Student: A lysine on the target's helix lies against both CDR1 and CDR2 of this nanobody. What surrounds it? Here are the sequences.

Target, a secreted protein: MKNWLLAVGLLAIGGQALAAAKPCEELKSEIDAKLKAKGVSGYSLEVVDKGAAGSAKVVGTCDGGRKEIVYSRK

Starting nanobody: QVQLQESGGGLVQAGGSLRLSCAASGIILLLYYLAWYRQTPGKQRERIAIIKDDDKTKYVDSVKGRFTISRDDAKNTMYLQMNSLIPEDTAVYYCNLHNPYQPDAGEFWGRGTQVTVSS

Modelled complex:
């Protein structure tokens, strides 16, 4: 019961924890939709391991904080 | 390298107006929630206005109707229009950026700009 609740309920501790738990492909689609709605083109979004962005701009965190979404210009 | 530069502060008489700007580089501003905070000596920084990535805004009661936050994502800049200023508005004003998709690492602060309202 206690471990079950930590696995389920505590993934939603604050919006930050819930946002970081989102699957990367869902977050990537959401960010892509925002960029397109604002009229931005000529970019790519990639899922990388946390800390592997190099010089690319990190625009999201996903998969429980293990992965990042990076933005670059085509 | 994220950089924020506030401008537009200064000394103004009560009843006057100022427009603060916060120019950002190194980020994609349109993905961010943008806010203005202010702080007087010995007190905690107070968020006075916020504009979300969908352009919805909120204000604290003490500035509602007098201050207007706005964003120009094409120029990577946000603004605070401050009208009908009163001496109680005297503070250091800070721009703040928060990426809702990057909760622990996507927050940035400006260095602050002084606003002084004389009676």
């Amino acid at each position: 019961m206690k471990n079950w609740l930590l696995a389920v309920g505590l993934l939603a501790i604050g919006g930050q924890a819930l946002a970081a738990a989102k699957p990367c492909e869902e977050l990537k689609s959401e960010i892509d939709a925002k960029l397109k709605a604002k009229g931005v083109s000529g970019y790519s979004l990639e899922v990388v391991d946390k800390g592997a962005a190099g010089s690319a701009k990190v625009v999201g965190t996903c998969d429980g904080g293990r992965k990042e979404i990076v933005y670059s210009r085509k | 390298q994220v950089q924020l530069q506030e401008s537009g502060g200064g000394l103004v008489q009560a009843g006057g107006s100022l427009r603060l700007s916060c120019a950002a580089s190194g980020i994609i501003l349109l993905l961010y929630y943008l806010a203005w905070y202010r702080q007087t000596p010995g007190k905690q920084r107070e968020r006075i206005a916020i504009i979300k990535d969908d352009d919805k805004t909120k204000y604290v009661d003490s500035v509602k109707g007098r201050f207007t936050i706005s964003r120009d994502d094409a120029k990577n800049t946000m603004y605070l229009q401050m009208n009908s200023l009163i001496p109680e508005d005297t503070a250091v004003y800070y721009c703040n950026l928060h990426n809702p998709y990057q909760p622990d690492a996507g927050e940035f602060w400006g260095r602050g700009t002084q606003v002084t309202v004389s009676s």

Tutor: That is Lys34. The target's helix also presents Leu27, Glu30, Ile31, Leu35 and Lys38. Beside it are Val40 in a loop, a strand running from Lys57 to Thr61, and Tyr71 on another strand. Numbering is sequential along each chain, with no antibody scheme. All structures and outcomes here are computed predictions, untested by experiment. Each trial makes a mutation in the reference, the best design so far, which is initially the starting nanobody.

Student: What happens with Tyr101 to Glu, in CDR3?

Tutor: It is predicted to weaken binding greatly. The tyrosine rests against the target's Leu27 and Ile31, and its backbone hydrogen-bonds to that of Thr61. With glutamate, no reliable binding arrangement emerges. A charge probably suits this greasy patch poorly.

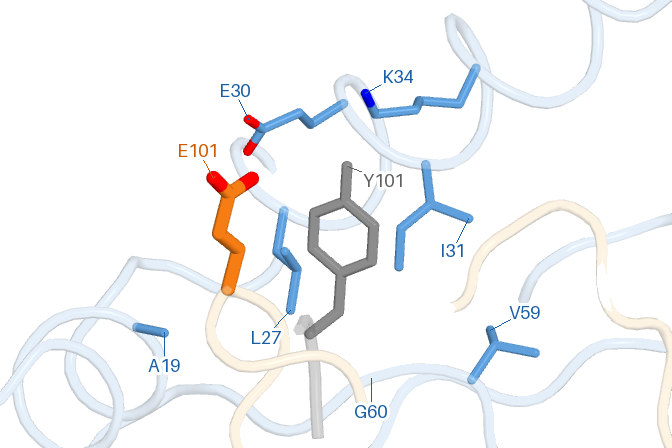
Tyr101 (gray) to Glu (orange), with the variant laid onto the earlier design's pose, near target Leu27, Glu30 and Ile31 (blue). Each close-up shows one of several predicted models, with close polar atoms joined by dashes; the text goes by what most predictions agree on, which may be fewer bonds.

Student: And His98 to Asp, in the same loop?

Tutor: The modelled interaction gets weaker. Neither residue makes lasting contact with the target, so the contacts don't explain it. An effect on the loop's shape is possible.

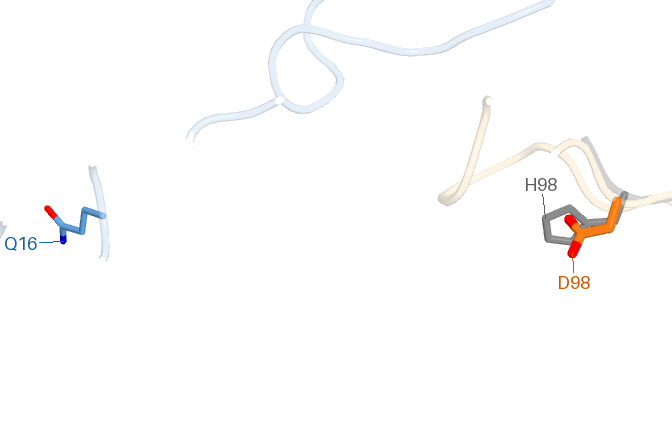
His98 to Asp, shown with target Gln16.

Student: In CDR2, what does Asp53 to Ala do?

Tutor: It is predicted to weaken binding. Aspartate lies against the target's Lys34 and forms a salt bridge with it. Alanine still touches that lysine, and its backbone hydrogen-bonds to Lys38, but the salt bridge is gone. Leaving Lys34 without a polar partner here may be the cost.

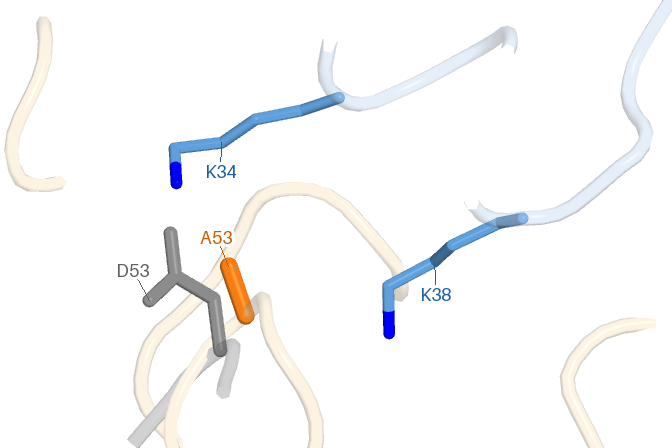
Asp53 to Ala, beside target Lys34 and Lys38.

Student: How about the nanobody's Leu31 to Tyr, in CDR1?

Tutor: The modelled interaction gets much weaker. Leucine nestles among the target's Ile31, Lys34, Leu35 and Val59, where helix meets strand. The tyrosine variant's placement is uncertain, and I suspect the ring and hydroxyl are too much for that mostly nonpolar space.

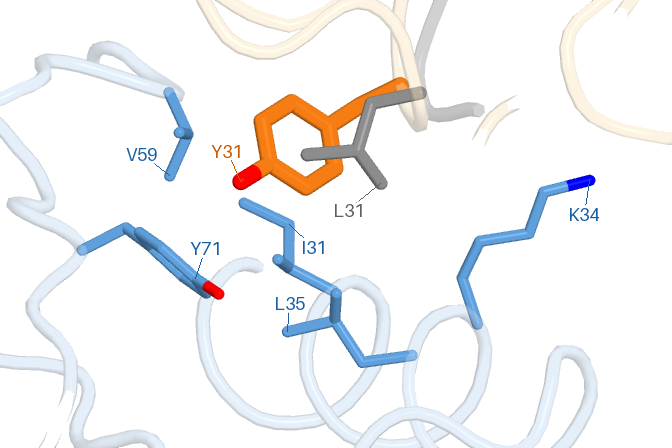
Leu31 to Tyr, among target Ile31, Lys34, Leu35, Val59 and Tyr71.

Student: What about Ile27 to Val, also in CDR1?

Tutor: Predicted binding is essentially unchanged. Either side chain only grazes the target's Lys57, so removing a carbon probably matters little. The reference keeps isoleucine.

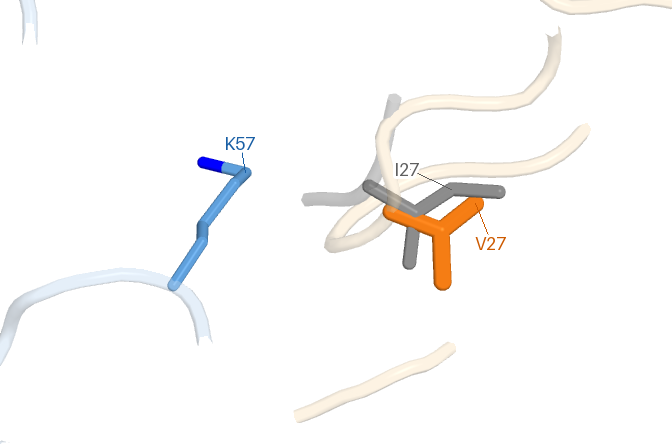
Ile27 to Val, near target Lys57.

Student: Back in CDR3, what follows from Asn99 to Asp?

Tutor: That is predicted to weaken binding sharply. Asparagine hydrogen-bonds to the backbone of the target's Val59, whereas the aspartate variant finds no dependable pose. The two are similar in shape, but aspartate is charged and lacks the amide's hydrogen-bond donor, which the exposed strand may require.

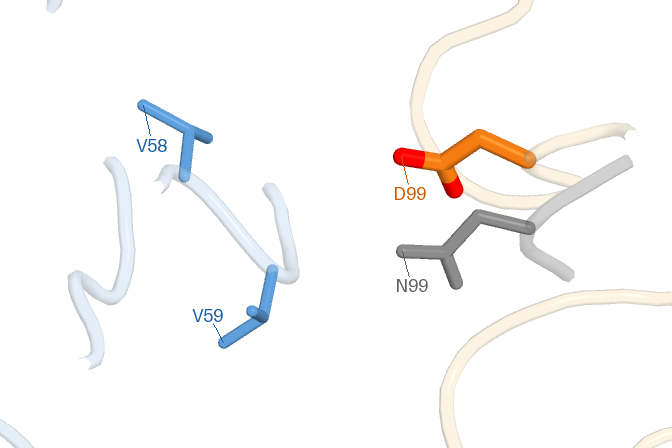
Asn99 to Asp, next to target Val58 and Val59.

Student: Does Tyr101 to Ile change things?

Tutor: The modelled interaction becomes far weaker. In place of the ring's contacts with the target's Leu27 and Ile31, there is no trustworthy pose to inspect. Isoleucine is hydrophobic, so greasiness alone seems insufficient, and its short, branched shape may fit badly.

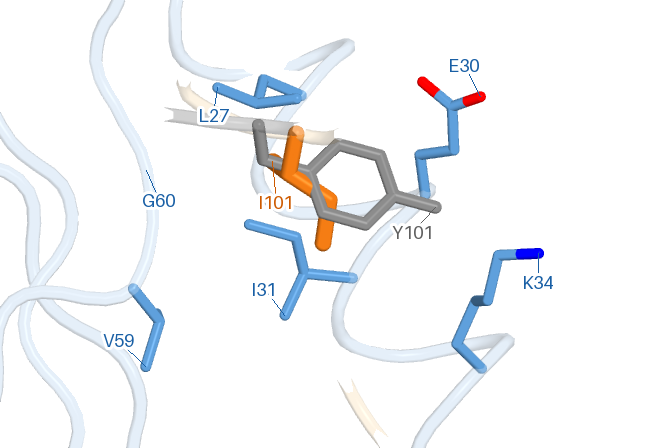
Tyr101 to Ile, with the variant laid onto the earlier design's pose, near target Leu27 and Ile31.

Student: And Tyr101 to Phe?

Tutor: This too is predicted to weaken binding greatly. Phenylalanine keeps the contacts with the target's Leu27 and Ile31 and the backbone bond to Thr61, so those don't account for the drop. Only the hydroxyl is missing. It might interact with nearby Glu30 or Lys34, though the reference shows no such steady bond.

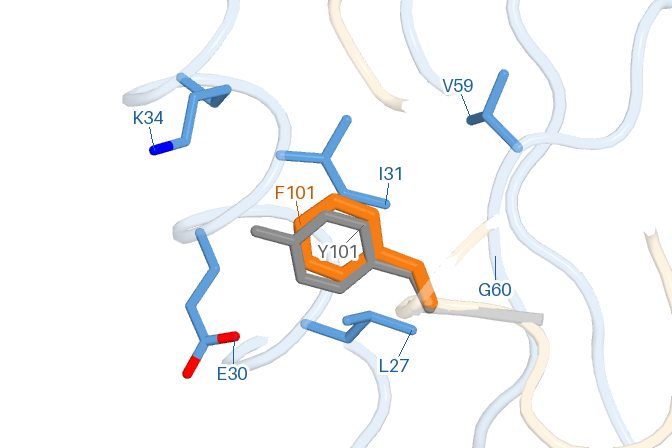
Tyr101 to Phe, with target Leu27, Glu30, Ile31 and Lys34.

Student: Next door, what comes of Gln102 to Ser?

Tutor: The modelled interaction weakens. Glutamine lies along the target's Val58 and Gly60. Serine keeps Gly60 and adds a hydrogen bond to Thr61, while the nanobody's Ile28 picks up Val59, but the Val58 contact goes. Reach along the strand may be worth more than those gains.

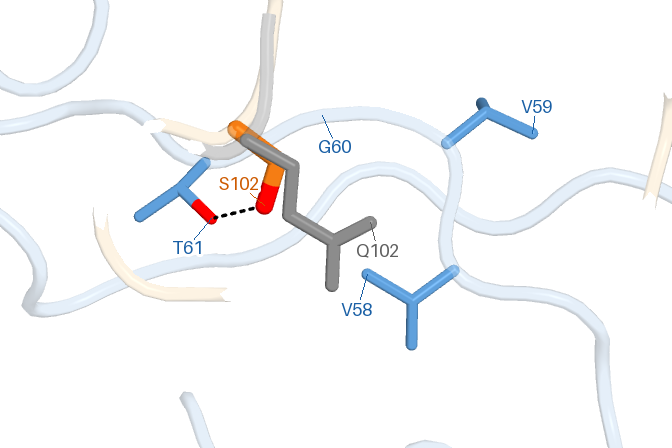
Gln102 to Ser, along target Val58, Val59, Gly60 and Thr61.

Student: What is the outcome of Asp53 to Trp?

Tutor: It is predicted to weaken binding. Like alanine, tryptophan touches the target's Lys34 and bonds through its backbone to Lys38, but gives up the salt bridge. The nanobody's Tyr101 gains hydrogen bonds to Glu30 and Lys34, yet that falls short. Bulk apparently cannot replace a small polar partner for the lysine.

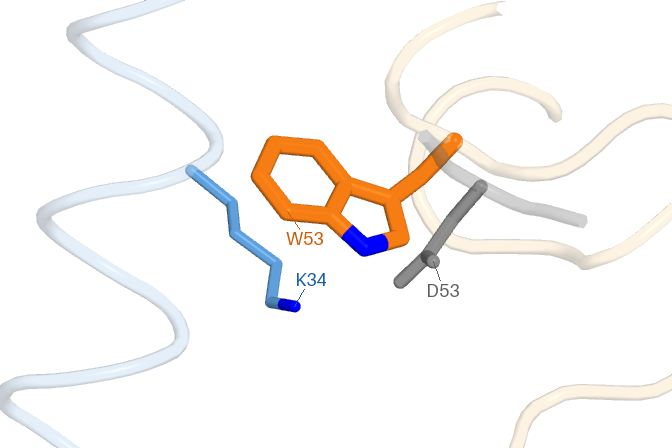
Asp53 to Trp, beside target Lys34.

Student: In CDR1, how does Leu30 to Arg fare?

Tutor: The modelled interaction gets much weaker. Leucine leans on the target's Leu35 and Lys38, while the arginine variant cannot be placed with confidence. A positive charge so near Lys34 and Lys38 is plausibly repelled. The starting nanobody is still the reference.

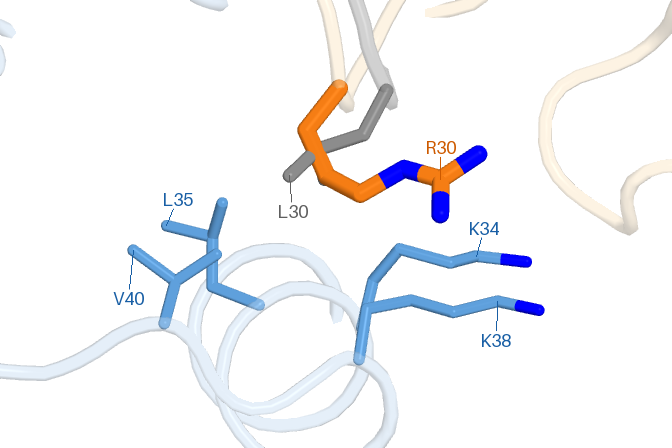
Leu30 to Arg, near target Lys34, Leu35, Lys38 and Val40.

Student: What about Asp53 to Asn?

Tutor: It is predicted to strengthen binding greatly. Asparagine stays against the target's Lys34 and trades the salt bridge for a side-chain hydrogen bond, while its backbone bonds to both Lys34 and Lys38. The nanobody's Leu30 loses touch with Leu35. I infer that a small neutral amide satisfies the lysine while letting the backbone settle against the helix. This variant becomes the reference.

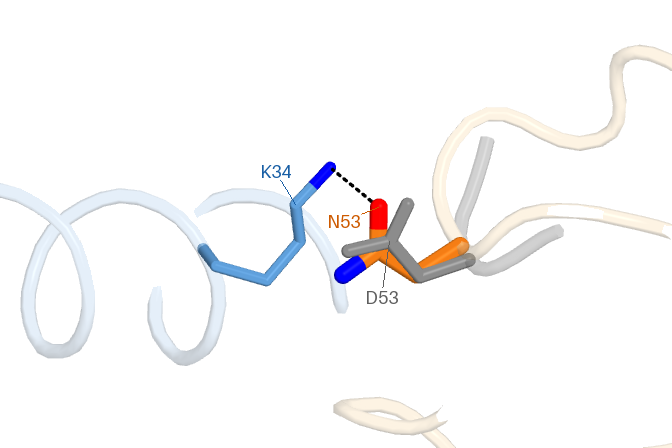
Asp53 to Asn, beside target Lys34.

Student: With Asn53 in place, what does Tyr101 to Ile do?

Tutor: Again the modelled interaction gets far weaker. Tyrosine still meets the target's Leu27, Ile31 and Thr61 in the reference, and isoleucine again yields no credible pose. The gain in CDR2 does not seem to make up for losing it.

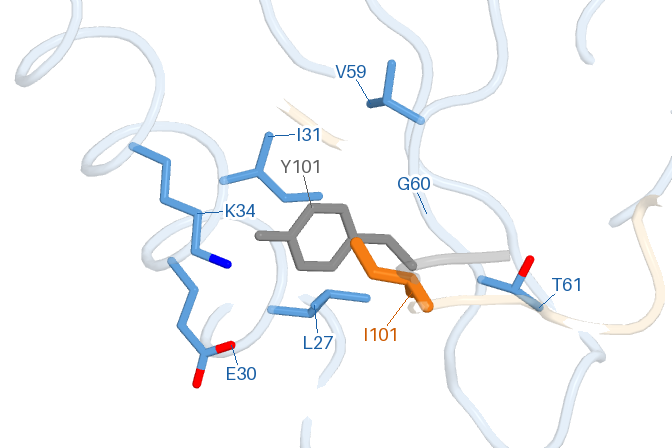
Tyr101 to Ile, with target Leu27, Ile31 and Thr61.

Student: And Leu30 to Pro?

Tutor: That is predicted to strengthen binding. By now the leucine touches only the target's Lys38. Proline keeps that contact and adds Val40. Its compact, uncharged ring may suit this spot beside the helix, and it may also steady CDR1. The new reference carries Pro30 and Asn53.

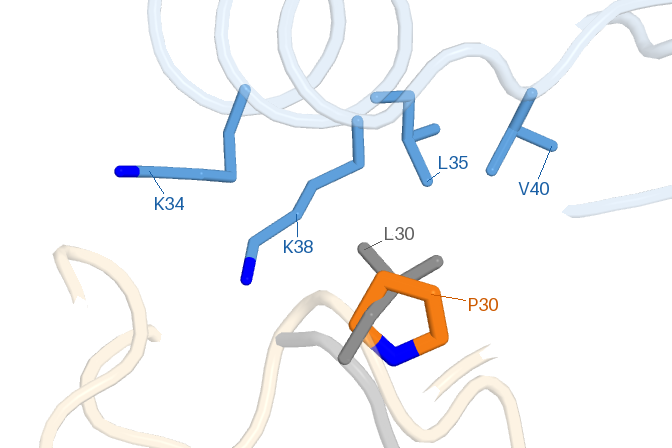
Leu30 to Pro, near target Lys34, Leu35, Lys38 and Val40.

Student: What happens with Asn53 to Glu?

Tutor: The modelled interaction weakens sharply. Glutamate forms a salt bridge with the target's Lys34 and keeps the backbone bond to Lys38, and the nanobody's Ile28 gains Val59. However, the backbone bond to Lys34 disappears. Of the residues tried here, only asparagine makes it, which suggests that close fit matters more than complementary charge.

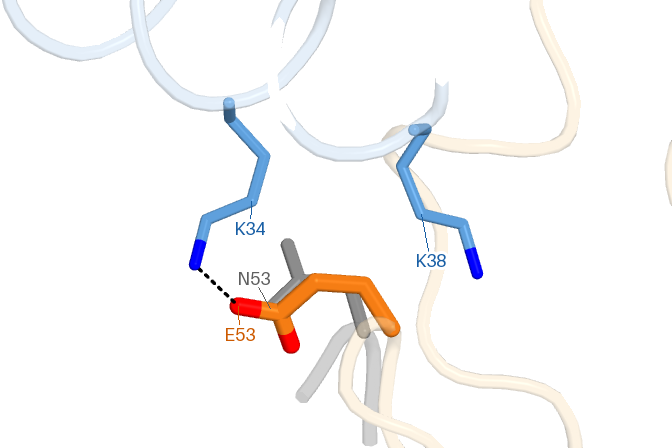
Asn53 to Glu, beside target Lys34 and Lys38.

Student: How does Tyr101 to Gln turn out?

Tutor: It is predicted to weaken binding by a wide margin. Glutamine retains the contacts with the target's Leu27, Ile31 and Thr61. Elsewhere, the nanobody's Pro30 leaves Val40, and Asn53 loses its backbone bond to Lys34. Tyrosine may therefore help seat the other loops.

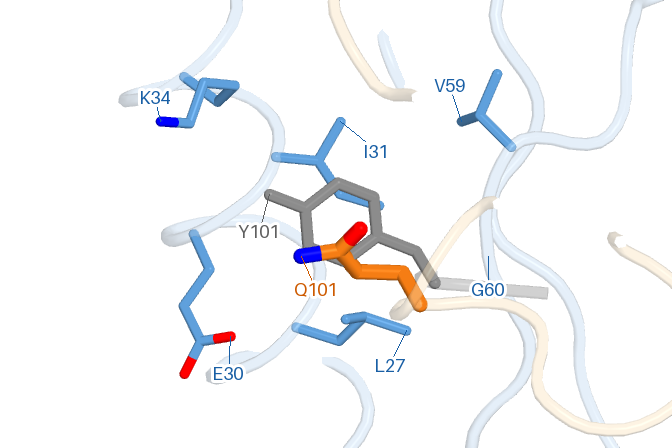
Tyr101 to Gln, with target Leu27, Glu30, Ile31 and Lys34.

Student: In CDR1, what about Ile28 to Trp?

Tutor: The modelled interaction gets weaker. Isoleucine touches the target's Lys57 and Tyr71, and tryptophan adds Leu35 and Val59. But the nanobody's Pro30 loses Val40, and the backbone bond from Asn53 to Lys34 breaks. The large ring may make its own contacts by nudging its neighbours out of place.

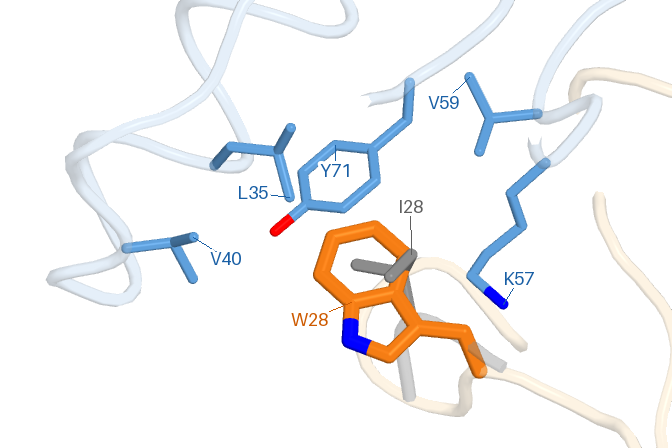
Ile28 to Trp, among target Leu35, Val40, Lys57, Val59 and Tyr71.

Student: And Tyr101 to Ser?

Tutor: Serine is predicted to weaken binding greatly. It keeps the target's Leu27 and the backbone bond to Thr61 but no longer reaches Ile31. As with glutamine, Pro30 parts from Val40 and Asn53 loses its backbone bond to Lys34. Taken with phenylalanine, this suggests that neither a hydroxyl nor a ring suffices alone.

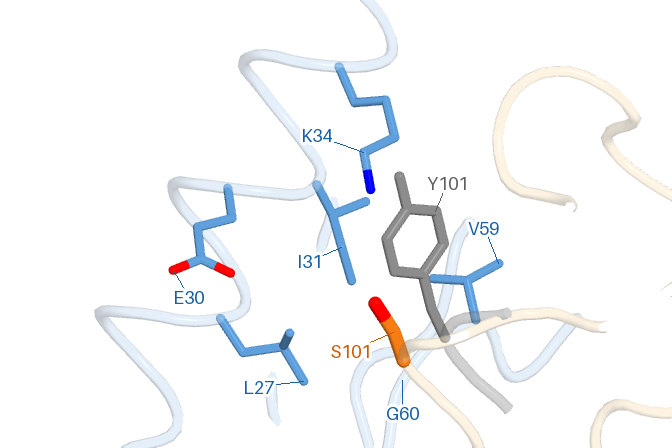
Tyr101 to Ser, with target Leu27, Glu30, Ile31 and Lys34.

Student: Which design comes out best overall?

Tutor: The one carrying Asp53 to Asn and Leu30 to Pro. Its predicted binding is far stronger than that of the starting nanobody, and its interface is modelled with confidence.

Final nanobody: QVQLQESGGGLVQAGGSLRLSCAASGIILPLYYLAWYRQTPGKQRERIAIIKNDDKTKYVDSVKGRFTISRDDAKNTMYLQMNSLIPEDTAVYYCNLHNPYQPDAGEFWGRGTQVTVSS

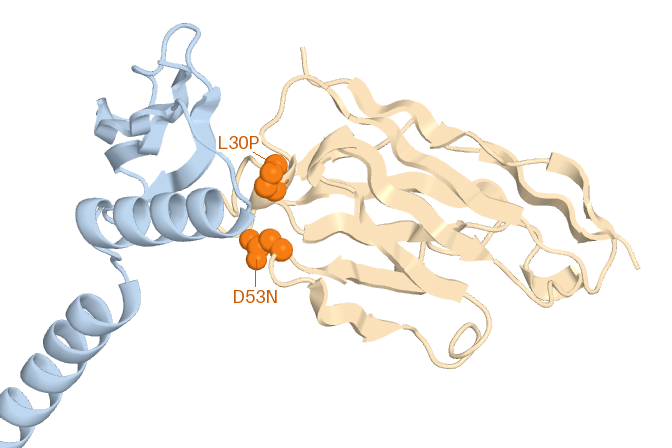
The whole final complex, with the target pale blue, the nanobody pale orange and the changed side chains, Pro30 and Asn53, as orange spheres.

Student: So what does this target want from a binder?

Tutor: The predictions favor a closely fitted hydrophobic centre with neutral polar residues around it. The nanobody's Leu31 fills the space between helix and strand, flanked by Ile28 against the target's Lys57 and Tyr71 and compact Pro30 against Lys38 and Val40. Position 101 favors tyrosine, over the target's Leu27 and Ile31, above every replacement tried. Along the strand, Asn99 offers an amide to the backbone of Val59, and Gln102 has the length to lie across Val58 to Gly60. Position 53 does best with asparagine, whose side chain and backbone both engage Lys34. The nanobody's Asp55 and Asp73 form salt bridges with Lys38, and its Arg71 sits close to that like charge, but none of these is tested.

The predictions argue against large aromatics at the nanobody's positions 28, 31 and 53, arginine at 30, a shortened side chain at 102, and acids at 98, 99 and 101. Even at 53, where an acid can pair with Lys34, they favor the small neutral amide.